Student: The target is a PD-(D/E)XK endonuclease-like domain-containing protein from Bacteroidota.

Target sequence: MPPVLKMVSGLRATARPVLEGVASNALTNADLVQKAATKAEAAIVGTGRFAGTAKHEYATALLERYQNIFGDRGLQFKVPFNNGLGNRGVLDVLDNANGIIYDWKFGYPGMPPAQLNMTQQMLKYQRNFGLPTQIVKP

Starting minibinder: QYEDFYEALYDFLKALARGDSEEAYQLLKELIFFSPDYSTPTYYDEAIKKLKELYESVTDDEKVKKFLKDILDLFELEYDFFYKKRQ

Here is the predicted structure of the unmutated complex.
């Protein structure tokens, strides 16, 4: 086991190149969104609406930290909208860099992403923002 | 290929200490995306303690200090969820 002082010194010497490698990594925004979903599903047991809400909240918290570590990637979270005509909602994730809305779907085992992407919820998002939506299952 | 968060964390710290930045980077990715087994919260306690010590020891490189803080914030988030599930 290396001494604590030796490890701290080595960390400073090597942390700068690791930081630079993280900033230039090949992970896409979609990769990060998927990773957050997969991890939230593994961490939180249960099905149904309460479990789904908890998974959404944890996935959001994870993705915020991923963006901090991997650098600003243009992701916004829990984006409210209200067009003043009764169309309201909150997006899970808005990707300003790629012009895509991601929506996590937990607890939909029998529904493929393409079917979930044609729901009234997703159509509302598409119409209000003029952007495509992408369903992310864990 | 790590079955244990603690093993991956210590290998990461060893790679950093010996200056193997490429291995340290790959291990960091595994740690960040590790699906927690949640087998023992003591791994998170020890990891957070070690990372806090490292973070506090950096006084003259704000980018490295922020990098360590961002990693620490992630581990503390996971510890809070992991610990609550184990209680």
């Amino acid at each position: 086991m290396p001494p604590v002082l030796k490890m701290v010194s080595g960390l400073r010497a090597t942390a700068r190149p690791v930081l630079e490698g993280v900033a230039s990594n090949a992970l896409t925004n979609a990769d990060l969104v998927q990773k957050a979903a997969t991890k939230a599903e593994a961490a939180i047991v249960g099905t149904g609406r309460f479990a789904g809400t908890a998974k959404h909240e944890y996935a959001t918290a994870l993705l915020e930290r991923y963006q901090n570590i991997f650098g600003d990637r243009g992701l916004q979270f829990k984006v409210p909208f209200n067009n003043g005509l009764g169309n309201r909602g909150v997006l899970d994730v808005l990707d300003n860099a790629n012009g895509i809305i991601y929506d996590w779907k937990f607890g939909y085992p029998g529904m493929p992403p393409a079917q979930l992407n044609m729901t009234q919820q997703m159509l509302k998002y598409q119409r209000n923002f003029g952007l495509p939506t992408q369903i992310v299952k864990p | 290929q790590y079955e244990d968060f603690y093993e991956a964390l210590y290998d990461f710290l060893k790679a950093l200490a010996r200056g193997d930045s490429e291995e340290a980077y790959q291990l960091l990715k595994e740690l960040i995306f590790f699906s927690p087994d949640y087998s023992t919260p003591t791994y998170y306690d020890e990891a957070i303690k070690k990372l806090k010590e490292l973070y506090e020891s950096v006084t003259d490189d704000e980018k490295v200090k922020k990098f360590l803080k961002d990693i620490l914030d992630l581990f503390e988030l996971e510890y809070d969820f992991f610990y609550k599930k184990r209680q």

Tutor: Every structure and binding effect we discuss is predicted, and none is measured.

Student: The first candidate edits the binder's fourth helix with K63D and D70F. K63 sits against the like-charged target R16, and D70 against target N68 and I69. Is the pair tolerated without loss of predicted affinity?

Tutor: No, predicted affinity falls sharply, and the starting design remains the working design. The binder has no reliable placement, so its contacts can't be read. Aspartate ought to suit a neighboring arginine, which casts suspicion on the bulky phenylalanine, but the edits aren't separated.

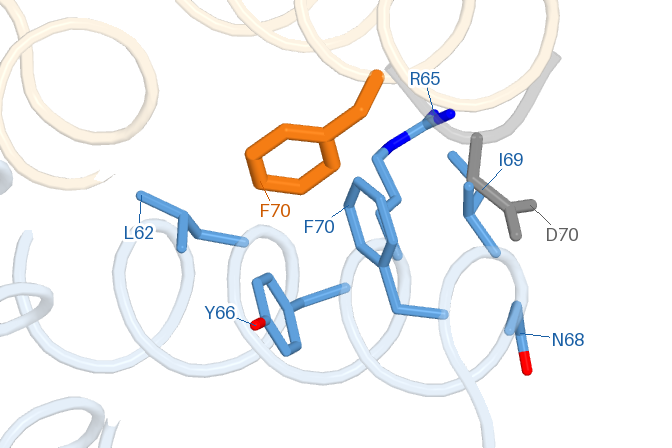
Binder edit D70F near target R65, N68 and I69, with the old side chain gray, the new one orange and target residues blue. Only one of the repeated predictions is pictured each time, with dashes for its possible hydrogen bonds; a bond that most other predictions lack is treated as absent in the text.

Student: Take L31D and F67Y. Binder L31, in the second helix, grazes target K39, while F67, in the fourth, rests on target V18, L19 and V22. Would this variant outcompete the working design?

Tutor: No, it is predicted to lose badly, with no dependable pose. Both edits bring polar groups to hydrophobic positions, and burying them without partners could be costly.

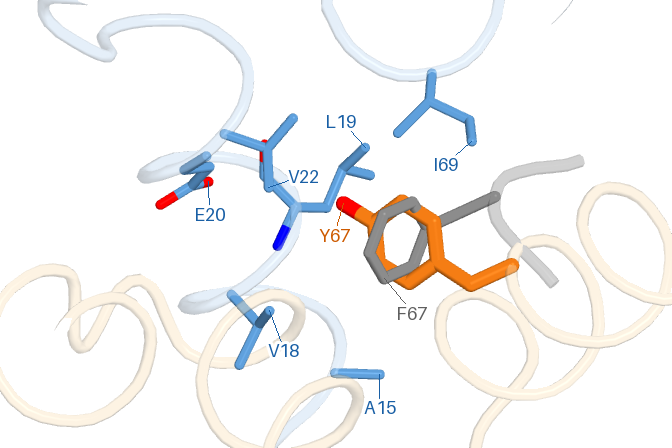
Binder edit F67Y, overlaid on the earlier pose, near target V18, L19 and V22.

Student: What happens with F33L and L77A? Binder F33 touches target L27, L32, K35, Y66 and F70, and L77 touches target Y58, A61, L62 and R65.

Tutor: Predicted binding deteriorates greatly, and the docking becomes uncertain. Both side chains shrink, probably leaving gaps in two well-filled patches.

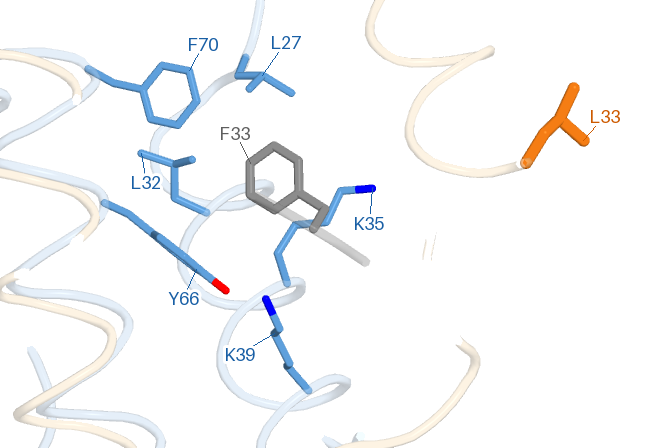
Binder edit F33L, overlaid on the earlier pose, near target L27, Y66 and F70.

Student: Consider Y25P and F81Y. Binder Y25, in the second helix, lies against target G21 and V22, and F81, in the fourth, against target I44 and Y58. Is this variant predicted to bind less well than the working design?

Tutor: No, it is predicted to bind better, and it becomes the working design. Both new residues keep those partners. Binder L16 trades packing against target T14 for A15 and V18, A17 gains a backbone hydrogen bond to T14, and F67 leaves V18. Compact proline may let the helices settle together, while tyrosine preserves the aromatic ring, but neither can take the credit alone.

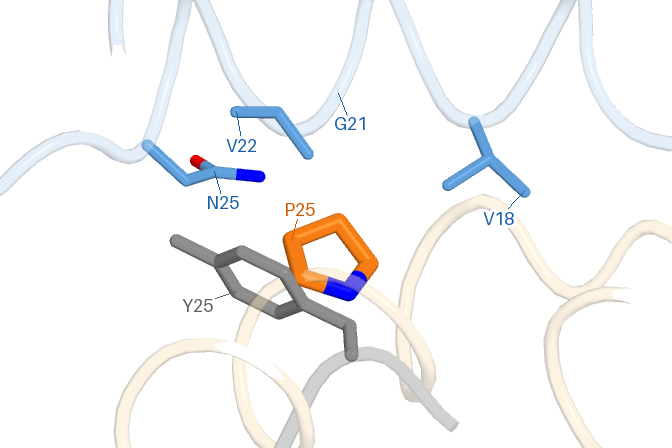
Binder edit Y25P near target V18, G21, V22 and N25.

Student: Binder A17 touches target M7 and bonds to T14 through the backbone, while F67 now covers target L19 and V22. If I drop the A17Q and F67N candidate, would I miss a better binder?

Tutor: No, drop it, as predicted binding declines. Q17 keeps the bond and touches L11 instead of M7, while N67 reaches only L19. A small amide probably covers that greasy patch poorly.

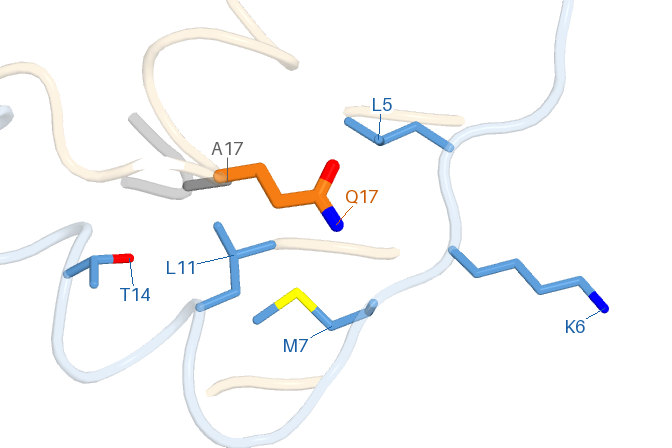
Binder edit A17Q near target M7, L11 and T14.

Student: What's the verdict on L74T and Y81Q? Both are on the binder's fourth helix, L74 against target R65, Y66 and I69, and Y81 against target I44 and Y58.

Tutor: Unfavorable: much weaker predicted binding, without a trustworthy pose. Smaller, more polar residues likely strip hydrophobic cover from two spots along that helix.

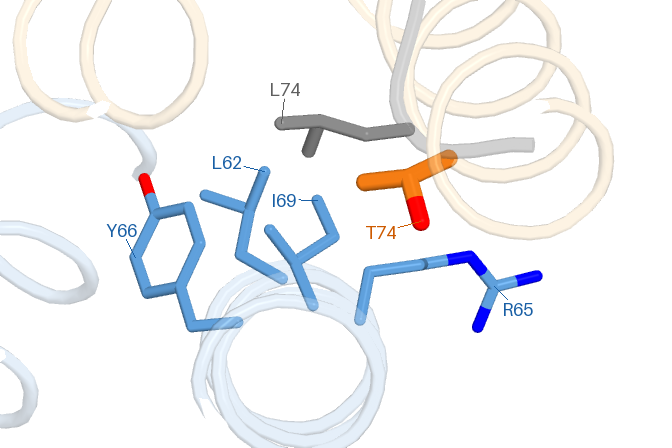
Binder edit L74T, overlaid on the earlier pose, near target R65, Y66 and I69.

Student: Are P25V and R86K tolerated? Binder P25 meets target G21 and V22, and R86, near the chain's end, only brushes target A43.

Tutor: No, affinity is predicted to drop. V25 touches G21 but not V22, and K86 has no lasting contact. Binder L28 also loses V22, so proline's particular shape may help seat the second helix.

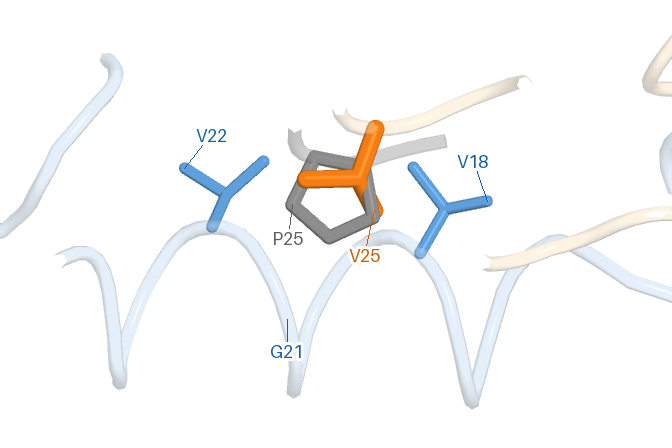
Binder edit P25V near target V18, G21 and V22.

Student: Would L68E with L74I outcompete the working design? Binder L68 lightly touches target L11, and L74 lies against target R65, Y66 and I69.

Tutor: No, it is expected to lose by a wide margin. The pose shifts, with E68 meeting target L5 and V8 and I74 holding no stable contact. A charge near hydrophobic residues could be responsible, as could isoleucine's branching close to the backbone.

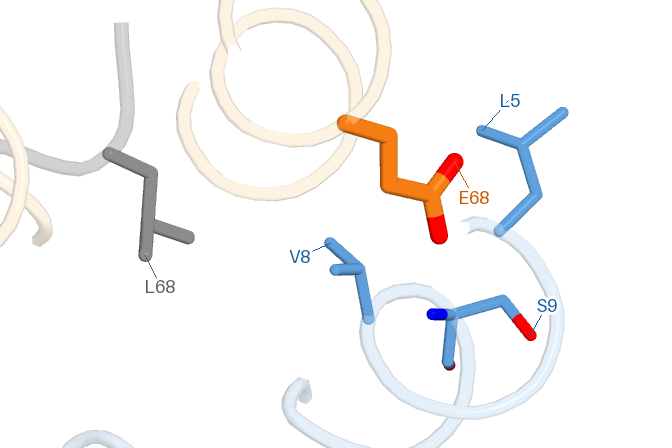
Binder edit L68E near target L5, V8 and S9, with the old binder overlaid on the new pose.

Student: What happens with Y6W and D73H? Binder Y6, in the first helix, has no regular target partner, and D73, in the fourth, grazes target R65.

Tutor: Predicted binding deteriorates. W6 finds no partner either, and H73 still only grazes R65. Binder D60 loses its salt bridge to target R12, and D70 loses I69. The local contacts don't explain this result.

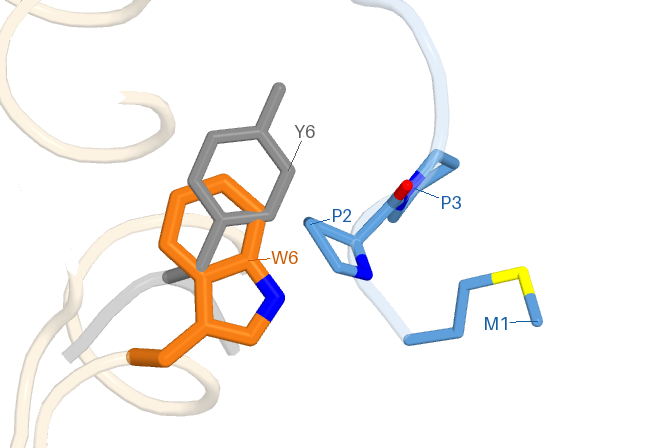
Binder edit Y6W with target M1, P2 and P3.

Student: In the binder's first helix, L16 nestles among target L11, A15 and V18 and makes a backbone bond to T14, which R18 just touches. Is the variant with L16R and R18Y expected to bind less well than the working design?

Tutor: Yes, its predicted binding is weaker. The binder shifts, neither new residue holds a contact, and binder A17 loses its bond to T14. Charged arginine is probably a poor fit for leucine's hydrophobic site.

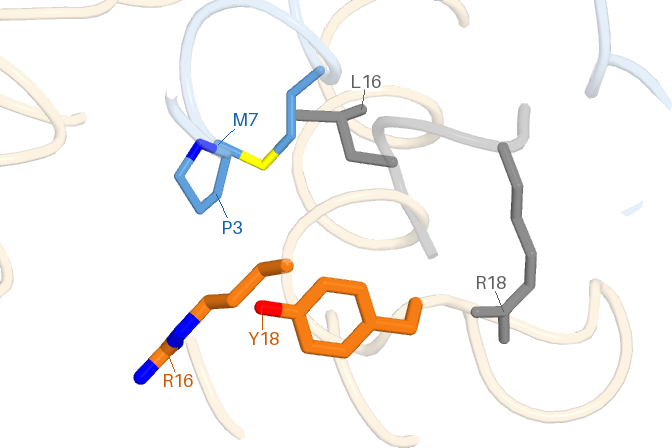
Binder edits L16R and R18Y with target P3 and M7, the old binder overlaid on the new pose.

Student: Binder A24 touches target V18, and D70 touches target N68 and I69. Would dropping the A24V and D70L candidate mean missing a better binder?

Tutor: No, predicted binding declines steeply, and no convincing pose emerges. Valine may crowd a space that suits alanine, and leucine removes a polar group beside N68.

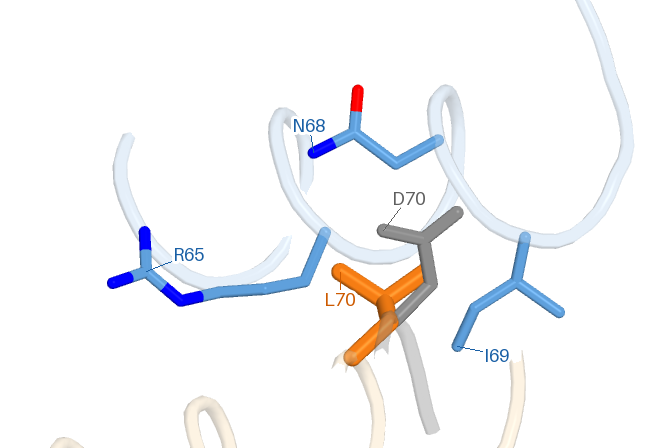
Binder edit D70L, overlaid on the earlier pose, near target R65, N68 and I69.

Student: What's the verdict on F34W and L74D? Binder F34, in a loop, makes a backbone hydrogen bond to target K39, and L74 rests on target R65, Y66 and I69.

Tutor: Unfavorable: far weaker computed binding, with the placement unresolved. Tryptophan could disturb the loop. Aspartate might seem to suit R65, but it likely sacrifices leucine's fit against Y66 and I69.

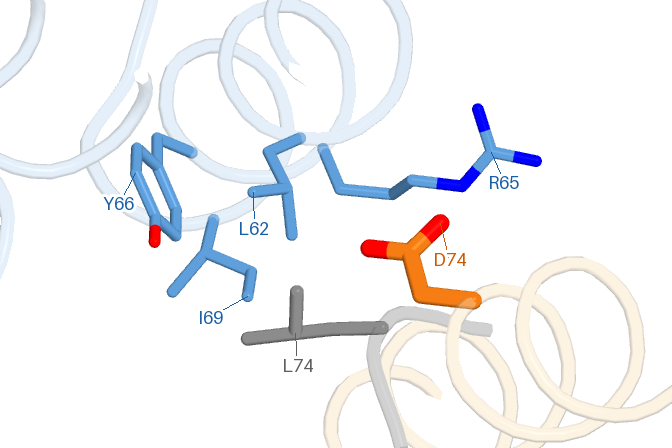
Binder edit L74D, overlaid on the earlier pose, near target R65, Y66 and I69.

Student: Is P25N tolerated together with D70F? Binder P25 sits on target G21 and V22, and D70 on target N68 and I69.

Tutor: No, the predicted loss is large, and the pose is unreliable. Asparagine lacks proline's rigid, nonpolar ring, and phenylalanine may again be unsuitable beside N68. Either could be the cause.

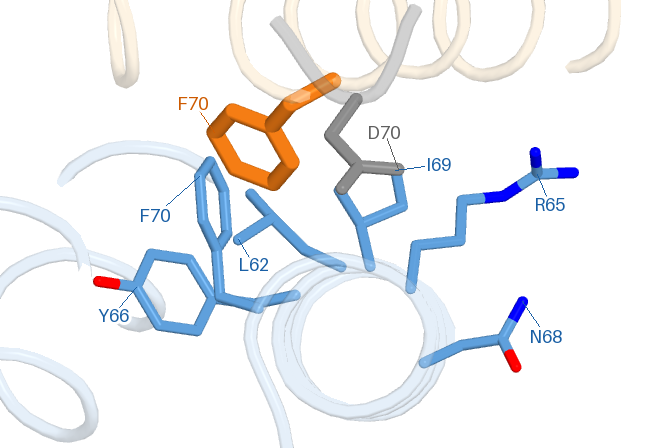
Binder edit D70F near target R65, N68 and I69.

Student: Would L16Q with D70Y outcompete the working design? Binder L16 contacts target L11, T14, A15 and V18, and D70 contacts target N68 and I69.

Tutor: No, it is predicted to lose heavily and finds no clear docking position. Glutamine, like arginine, puts a polar group in a greasy site, and tyrosine's hydroxyl may be no substitute for a small carboxylate.

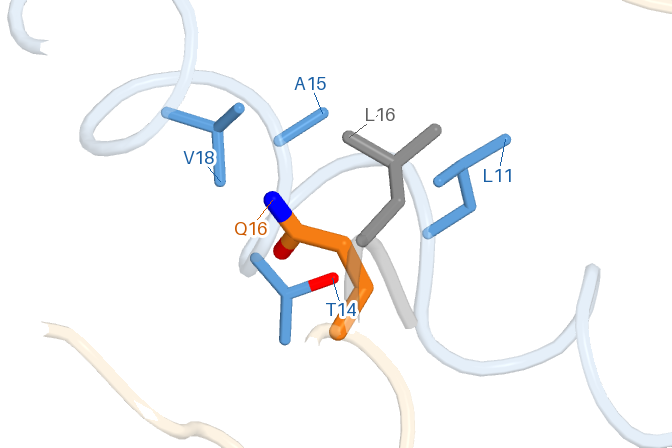
Binder edit L16Q, overlaid on the earlier pose, near target L11, T14, A15 and V18.

Student: What happens with A17S and E78I? Binder A17 touches target M7 and bonds to T14, while E78 touches target L62 and forms a salt bridge with K39.

Tutor: Predicted binding deteriorates severely, leaving no credible pose. Isoleucine cannot pair with lysine's charge, which is a plausible cause, though serine also favors a helix less than alanine does.

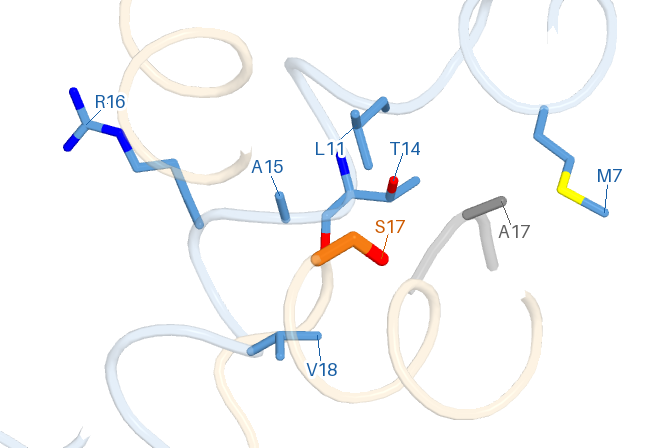
Binder edit A17S, overlaid on the earlier pose, near target M7, L11 and T14.

Student: Now take K63D and K85R. Binder K63 still faces the positive target R16, and K85 has no persistent contact in the working design. Would one anticipate a drop in predicted binding?

Tutor: No, better binding is predicted, so this becomes the working design. D63 forms a salt bridge with R16, and R85 skims target I44. Binder K29 gains target F70, while F33 loses target L32 and a backbone bond to K35. Turning repulsion into attraction is the likeliest reason, although K63D isn't isolated. It also points further toward D70F as the first candidate's problem.

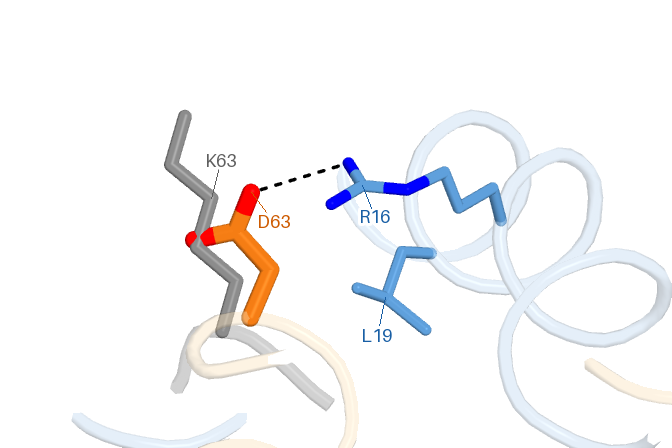
Binder edit K63D near target R16 and L19.

Student: Binder F34 has its backbone bond to target K39, and D70 lies against target N68 and I69. Would I miss a better binder by dropping F34V with D70F?

Tutor: No, predicted binding declines drastically, and the pose is in doubt. Valine could reshape the loop, but D70F has now accompanied a large predicted loss with several different partners, making it the stronger suspect.

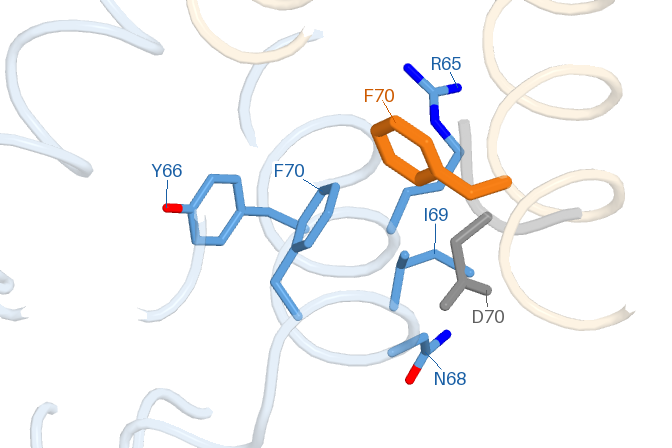
Binder edit D70F near target N68, I69 and F70.

Student: What's the verdict on P25E and V64L? Binder P25 touches target G21 and V22, and V64, in the fourth helix, touches target A15.

Tutor: Unfavorable: much weaker predicted binding. E25 meets V18 and G21 but loses V22, and L64 only brushes target R12 and A15. Binder A24 loses V18, and A17 its bond to target T14. The longer side chains may pry apart closely fitted helices.

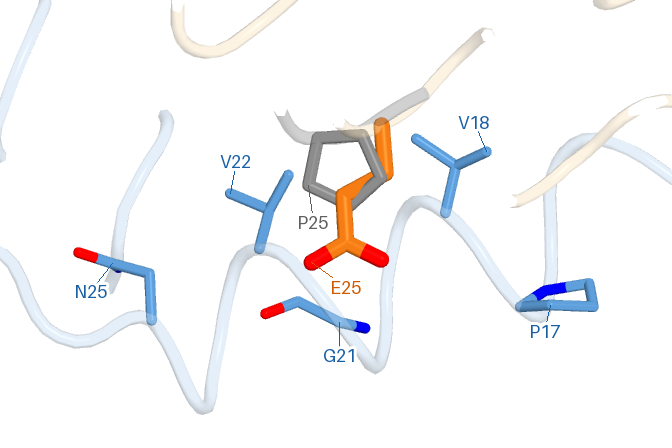
Binder edit P25E near target V18, G21 and V22.

Student: Are D37N and S57E tolerated? Binder D37, in a loop, has no consistent target contact, and S57, in the third helix, grazes target V8.

Tutor: No, some predicted affinity is lost. N37 stays unengaged, and E57 lies against target V4 and V8. Binder V64, F67 and I71 lose target A15, V22 and I69, respectively. A charge against two valines may be a poor exchange for that packing.

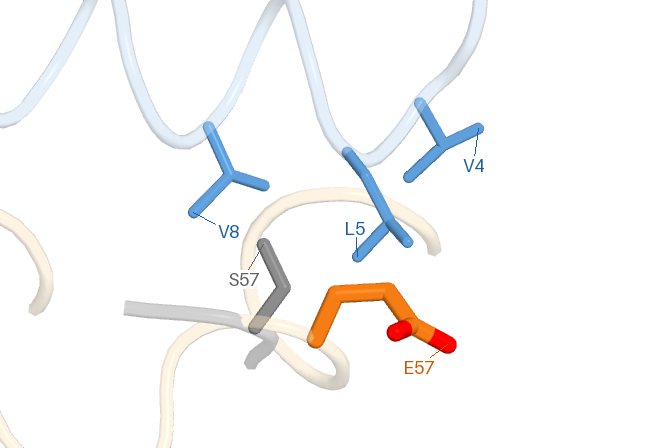
Binder edit S57E near target V4, L5 and V8.

Student: Which design is best overall?

Tutor: The one carrying Y25P, F81Y, K63D and K85R. It is predicted to bind better than the starting design, and its modelled interface is confident.

Final sequence: QYEDFYEALYDFLKALARGDSEEAPQLLKELIFFSPDYSTPTYYDEAIKKLKELYESVTDDEDVKKFLKDILDLFELEYDYFYKRRQ

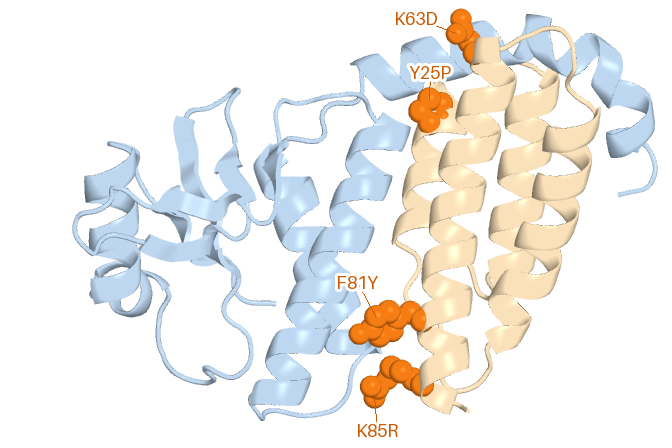
The final complex, with the target pale blue, the binder pale orange and side chains that differ from the start as orange spheres.

Student: What does this target want from a binder?

Tutor: The predictions favor close hydrophobic cover of two helical surfaces. On one, binder L16 meets target L11, A15 and V18, with compact A24, P25 and V64 and aromatic F67 covering the stretch from target A15 to V22. On the other, binder I32, F33, L74 and L77 cover target L62, Y66, I69 and F70. Binder Y81 adds a ring against target I44 and Y58 and a hydrogen bond to the backbone of A54.

They also favor acids facing the target's positive charges: binder D61 and D63 at R16, and E78 at K39, which also takes backbone bonds from binder I32 and F34.

Since the edits come in pairs, the cautions are inferences. The predictions argue against polar or charged replacements at binder 16 and 67, shrinking 33 and 77, and giving up proline at 25, leucine at 74 or the acid at 78. At binder 70 they favor keeping the small aspartate over a large hydrophobic or aromatic side chain.